# Side-chain swaps in a minibinder for a rhodanese domain-containing protein

The surface in question is a largely nonpolar patch, edged with polar residues, on a rhodanese domain-containing protein from Flavobacteriales. A 75-residue helical minibinder starts out covering this patch and touching the target's N-terminal stretch. All structures and outcomes here are a model's predictions, plausible but never measured.

Target: MGNKLGLTIALGVGLFFTSCQTNQVEQVITVDEIQQIIVSLNNVDLVDLSDRSNILIDVRTPEEYAEGHVPGAINLNVKDDNFSKNVAELDSTKNYYIYCRSGVRAKSAEAIMLENNLKSVHTFQDGMLTYKGQIEK

Starting binder, the first lead: SEEARRELLRELARAAEEFLKEVKELRKIDPELAEFKIRKAMFNFWLDVKDLIKRGDEEAEEALARFAREIKKLQ

A model of the two together, with the target as the first chain:
């Protein structure tokens, strides 16, 4: 049973929040700024991968994946001619979390996944380029 | 549906209010755990509203921004 709310801290959140800042009422925070912090691959530790309904997908090439990937990620190369076919075979009831090197390929993969009626797709907006967590080979 | 959307946003606002009360006290006792719970709260809040935000839902955008501002007040 997952919590409705949990704790979110990314390394980037510290850039927005300083201990010296107290101007809460007048400050405007844009959705884009919040999104850049919240949807970092450095928050992947917050995804409960022991829950088999949560699937982490590395959409980079197999060579990139073999050199190092986030623990528990499966590889599904978005540049593969068969990517759309492979996506069509995915279980549509699961929650998909996708990443690549810098976010560009993952955004392309998201579009294809949504076209194939996957309803729960979460795309990390950065990727392995700035990822500082654990690596699996 | 519009009713499901309004119920989601209302439930999120109530849960956020309760979370802020709890985490404020937790920070006094265990600041590392409080930081983890803050990270998870923001992440899960985003997951609940991201599809609404992507469709241009201004009420959902304000809900997320308000929660982020309240979190910032704690830090």
């Amino acid at each position: 049973m997952g919590n409705k709310l949990g704790l979110t801290i990314a390394l980037g959140v510290g850039l927005f929040f300083t201990s010296c800042q107290t101007n809460q009422v007048e400050q405007v925070i844009t959705v884009d700024e919040i999104q850049q912090i919240i949807v970092s691959l450095n928050n992947v530790d917050l995804v409960d991968l022991s829950d088999r309904s949560n699937i982490l997908i590395d959409v980079r090439t197999p060579e990139e994946y073999a050199e190092g990937h986030v623990p528990g990620a499966i590889n599904l190369n978005v540049k593969d001619d068969n990517f759309s076919k492979n996506v069509a075979e995915l279980d549509s009831t699961k929650n998909y979390y996708i990443y690549c090197r810098s976010g560009v390929r993952a955004k392309s993969a998201e579009a294809i996944m949504l076209e194939n009626n996957l309803k729960s797709v979460h795309t990390f907006q950065d990727g392995m380029l700035t990822y500082k967590g654990q690596i699996e080979k | 549906s519009e009713e499901a959307r309004r119920e989601l946003l209302r439930e999120l606002a109530r849960a956020a209010e309760e979370f802020l009360k709890e985490v404020k006290e937790l920070r006094k006792i265990d600041p590392e755990l409080a930081e983890f719970k803050i990270r998870k709260a923001m992440f899960n809040f985003w997951l609940d509203v991201k599809d609404l935000i992507k469709r241009g839902d201004e009420e959902a955008e304000e809900a997320l921004a308000r929660f982020a501002r309240e979190i910032k007040k704690l830090q």

## K40H

Q: The binder's Lys40, in helix 2, lies against the target's Gly6 and Leu7 and hydrogen-bonds with them, Thr8 and Leu46, largely through backbone atoms. With K40H, is the binder predicted to become less sticky?

A: Yes, less sticky. The binder shifts, and His40 touches only the target's Leu46. A short ring may fit here less easily than flexible lysine.

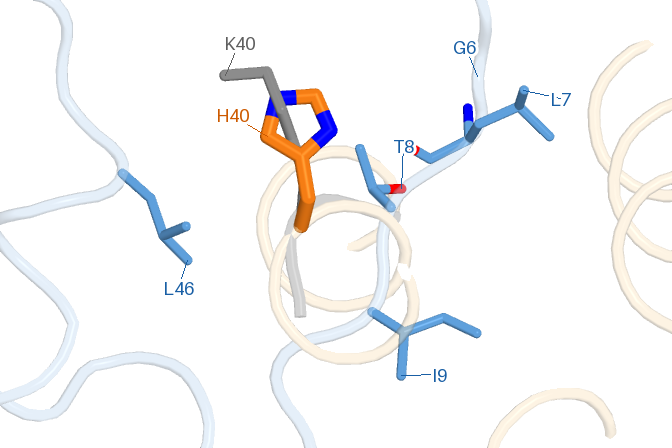
K40H near the target's Gly6, Leu7, Thr8 and Leu46, with the old side chain gray, the new one orange and target residues blue. These views use one predicted model apiece and draw its polar contacts as dashes; the text goes by what most predictions agree on, which may be fewer bonds.

## F36K

Q: The binder's Phe36, in helix 2, rests on the target's Leu46 and makes backbone hydrogen bonds with Leu7 and Thr8. Does F36K hurt predicted binding?

A: Yes, it hurts. The binder docks differently, and Lys36 finds no lasting partner. A charged chain probably covers leucine less well than an aromatic ring.

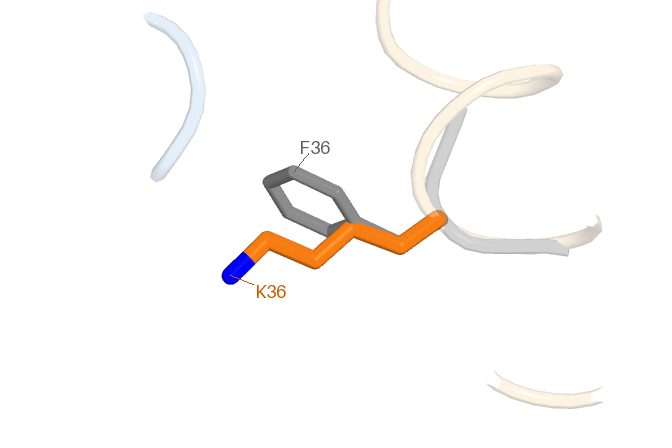
F36K, with the old binder laid onto the new pose and no target residue close enough to draw.

## R39Y

Q: The binder's Arg39, in helix 2, forms a salt bridge with the target's Asp45, hydrogen-bonds to Asn43, and contacts Leu46 and Leu7 through Ile9. Does R39Y push predicted affinity up or down?

A: Down, sharply. The model cannot place this variant reliably. Tyrosine cannot form the salt bridge, which may explain the loss.

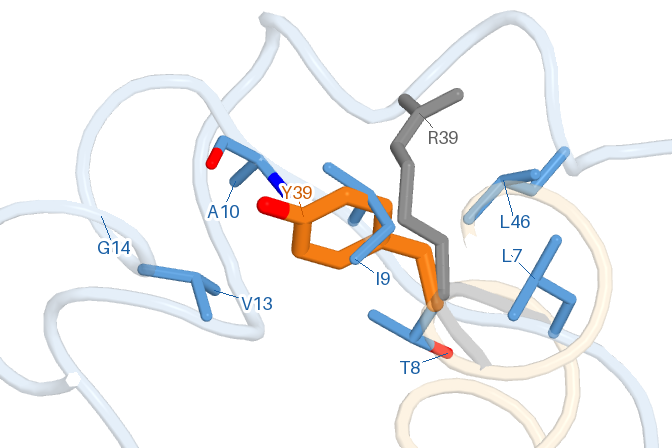
R39Y laid onto the earlier design's pose, near the target's Leu7, Thr8, Ile9 and Leu46.

## F45Y

Q: The binder's Phe45, in helix 2, leans on the target's Leu5. Would F45Y strengthen the modelled grip?

A: No, it stays roughly where it was. The binder moves and Tyr45 holds no consistent contact, suggesting that touching Leu5 matters little. The current lead stays.

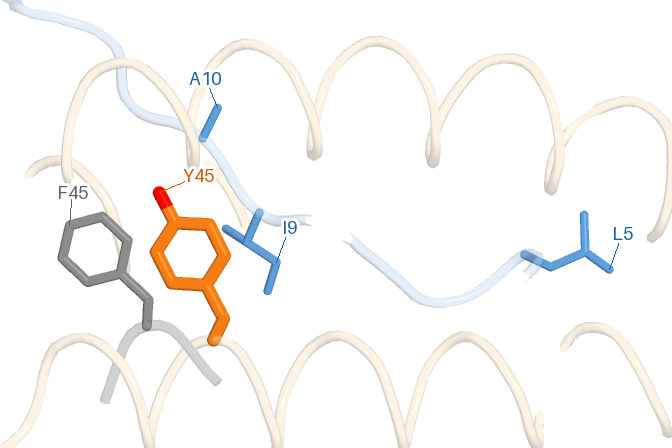
F45Y beside the target's Leu5, Ile9 and Ala10.

## K40V

Q: The binder's Lys40 contacts the target's Gly6 through Thr8 and the backbone of Leu46. Would ordering K40V be expected to give a better binder?

A: No, a far worse one, with no dependable docking arrangement. Like histidine, valine lacks lysine's reach and flexibility, and its branching may also disfavor the helix.

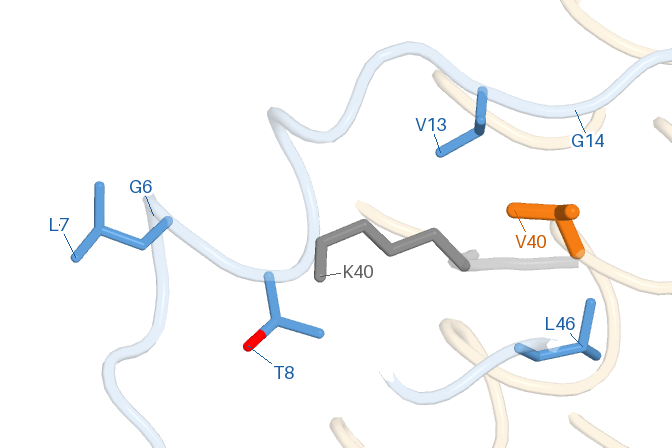
K40V near the target's Gly6, Leu7, Thr8 and Leu46.

## I38L

Q: The binder's Ile38, in helix 2, touches the target's Leu7 and Ile9, with a backbone hydrogen bond to Thr8. With I38L, does predicted stickiness fall?

A: No, it is about equal, and the swap is not kept. The pose changes and Leu38 has no regular partner, so those contacts seem dispensable.

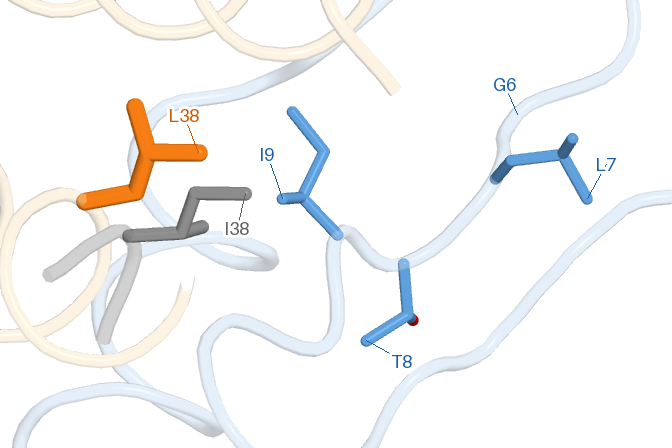
I38L alongside the target's Gly6 through Ile9.

## M42R

Q: The binder's Met42, in helix 2, sits against the target's Ile38. Does M42R hurt computed binding?

A: No, it is essentially unchanged, and Met42 stays. Despite some movement, Arg42 also meets Ile38, perhaps using its carbon stem as methionine does.

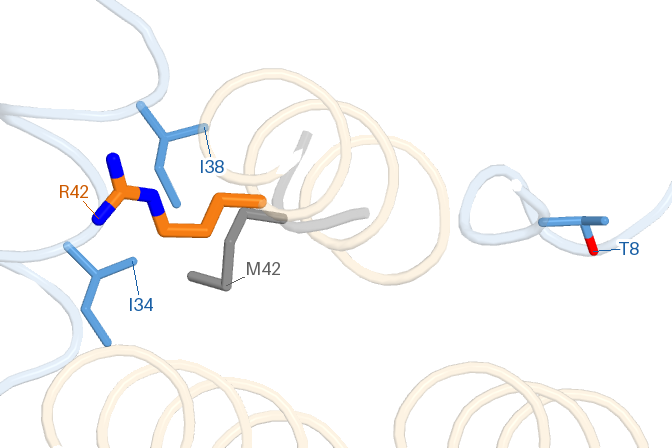
M42R with the target's Thr8, Ile34 and Ile38.

## E32V

Q: The binder's Glu32, in helix 2, has no persistent contact with the target. Does E32V move predicted affinity up or down?

A: Neither, it seems, so the current lead stands. The binder shifts, but Val32 likewise engages nothing, probably being too far from the target.

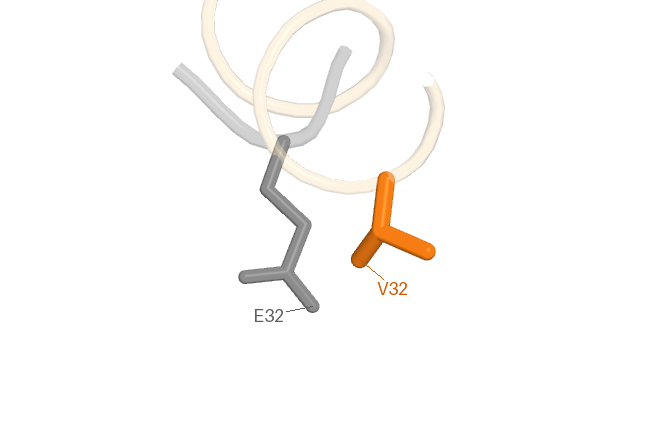
E32V, with no target residue near enough to draw.

## K72M

Q: The binder's Lys72, in helix 3, touches the target's Phe17 and hydrogen-bonds to Gln27. Would K72M strengthen the predicted grip?

A: Yes, it strengthens binding, and this variant becomes the current lead. The binder resettles with Met72 on the target's Ile29 and Ile53 on the target's Val31. An uncharged chain plausibly suits this greasy area, though the repositioning may also contribute.

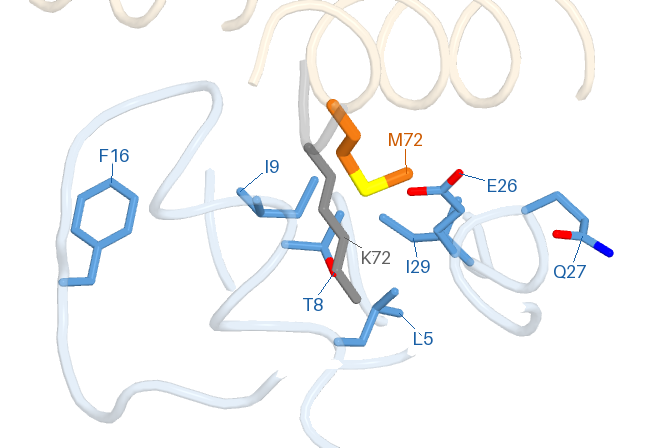
K72M among target residues including Phe16, Glu26, Gln27 and Ile29.

## L47M

Q: The binder's Leu47, in helix 2, lies against the target's His122. Would adding L47M give a better predicted binder?

A: No, a worse one. Met47 still meets His122, but the binder's Lys50 loses its hydrogen bond to the target's Val121 backbone. Compact leucine may seat this region better.

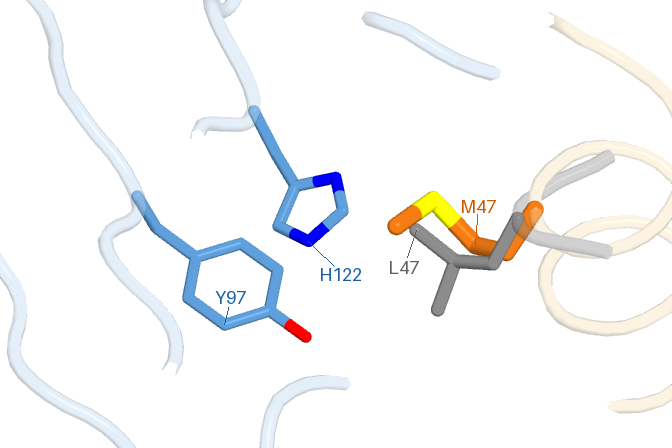
L47M beside the target's Tyr97 and His122.

## F43Q

Q: In the current lead, helix 2's Phe43 nestles among the target's Ile38, Leu46, Val47 and Tyr97. With F43Q, is the binder modelled as less sticky?

A: Yes, much less, and no trustworthy pose emerges. Polar glutamine probably cannot fill this hydrophobic pocket as the ring does.

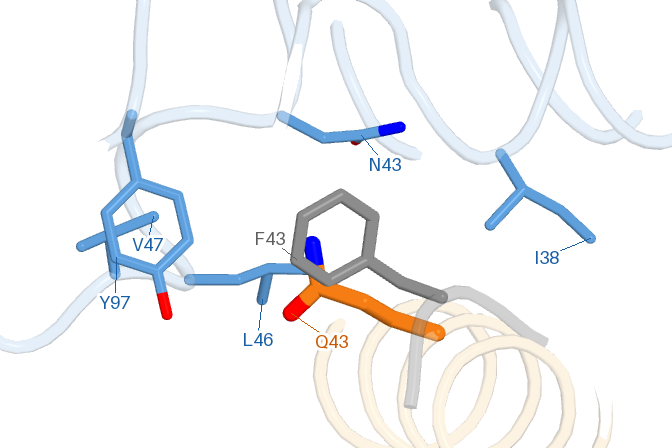
F43Q with the target's Ile38, Asn43, Leu46, Val47 and Tyr97.

## F36K on the K72M background

Q: The binder's Phe36 now touches only the target's Leu46. Does F36K hurt predicted binding here?

A: Yes, it hurts. The binder shifts and its Met72 picks up the target's Gln27, but Lys36 again lacks a stable contact. Covering Leu46 appears to matter in both backgrounds.

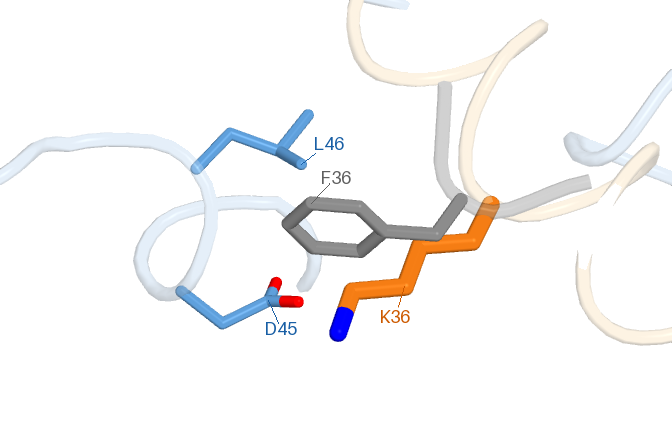
F36K near the target's Asp45 and Leu46.

## K50E

Q: The binder's Lys50, in helix 2, rests on the target's His122 and hydrogen-bonds to it and to the Val121 backbone. Does K50E send predicted affinity up or down?

A: Up, so the current lead now carries K72M+K50E. Glu50 keeps only a hydrogen bond to His122, while the binder's Arg39 gains one to the target's Asn42 backbone. A carboxylate may be the better partner for histidine.

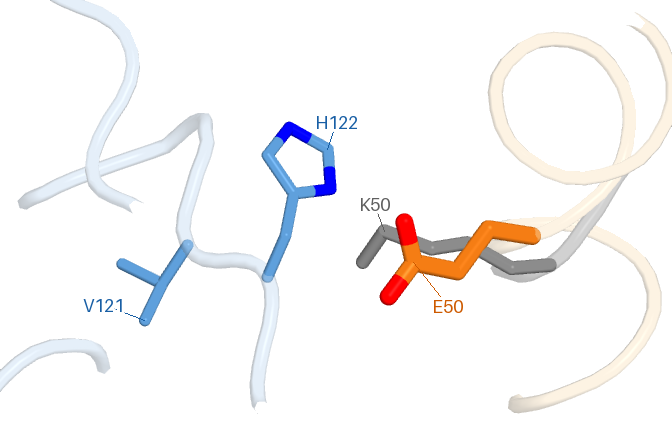
K50E beside the target's Val121 and His122.

## L47M on the K72M+K50E background

Q: The binder's Leu47 still touches the target's His122, now alongside Glu50. Would L47M strengthen the modelled grip?

A: No, it weakens it. Met47 reaches the target's Tyr97 as well as His122, and the binder's Leu64 gains the target's Val31. However, the binder's Arg39, Trp46 and Ile53 lose the target's Asn42, Ile38 and Val31, respectively. In both backgrounds, methionine seems to unsettle other contacts.

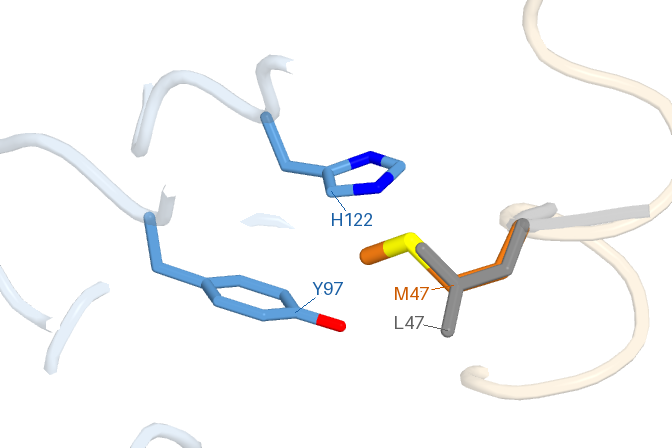
L47M with the target's Tyr97 and His122.

## A65K

Q: The binder's Ala65, in helix 3, only grazes the target's Ile29 and Ile34. Would ordering A65K be expected to give a better binder?

A: Yes, a better binder, and the swap joins the current lead. Lys65 reaches the target's Val31, although the binder's Met72 leaves Ile29. Lysine's carbon chain probably covers surface that alanine cannot reach.

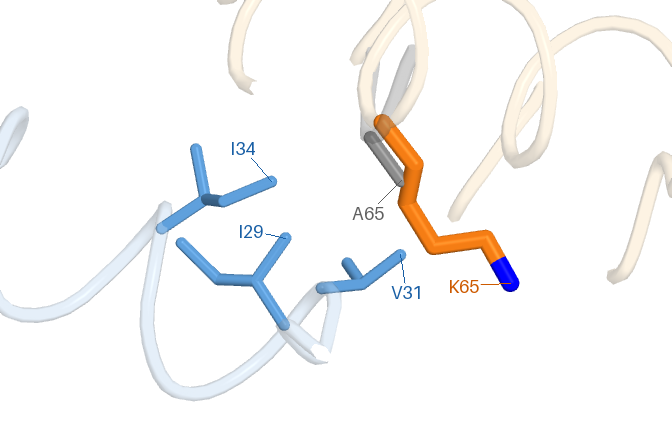
A65K near the target's Ile29, Val31 and Ile34.

## E61R

Q: The binder's Glu61, in helix 3, lies on the target's Val31. With E61R, does the binder lose predicted stickiness?

A: No, it is about as sticky, and Glu61 stays. The pose shifts, yet Arg61 also touches Val31, suggesting that the stem matters more than the charge.

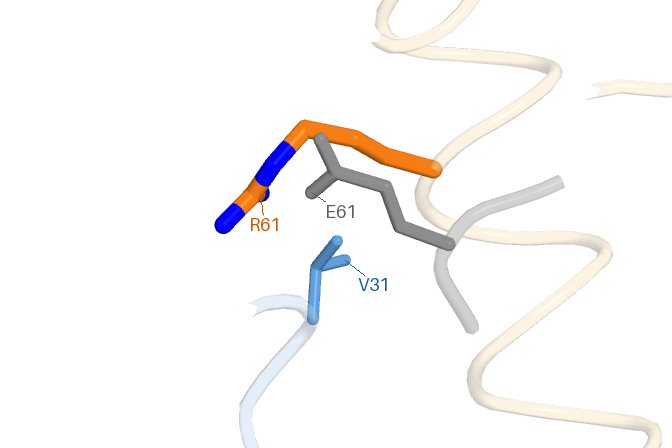
E61R beside the target's Val31.

## What this target wants

The best design carries K72M+K50E+A65K. It is predicted to bind far better than the start, through a confidently modelled interface.

Final binder: SEEARRELLRELARAAEEFLKEVKELRKIDPELAEFKIRKAMFNFWLDVEDLIKRGDEEAEEALKRFAREIMKLQ

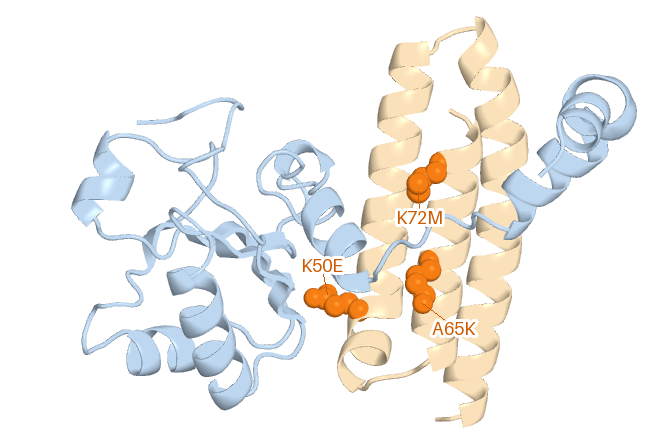
The whole final complex, with the target pale blue, the binder pale orange and side chains that differ from the start as orange spheres.

On helix 2, the predictions favor aromatic Phe43 in the pocket of the target's Ile38, Leu46, Val47 and Tyr97, and Phe36 over Leu46. They favor Arg39 facing the target's Asn42, Asn43 and Asp45, with compact Leu47 and acidic Glu50 at the target's His122. The binder's Trp46, on the target's Gln35 and Val39, and Lys54, paired with the target's Glu110, also contribute contacts but are untested.

On helix 3, the predictions favor a long side chain at 65, joining the binder's Ile53, Glu61 and Leu64 around the target's Val31. They also favor uncharged Met72, which ends up against the target's Gln27. Binder positions 42 and 61 tolerate arginine.

The swaps to avoid are polar or charged replacements for the binder's Phe36 and Phe43, tyrosine at 39 and methionine at 47. Histidine and valine at 40 also lower predicted binding in the starting design, although neither Lys40 nor the target's N-terminal stretch features in the final interface.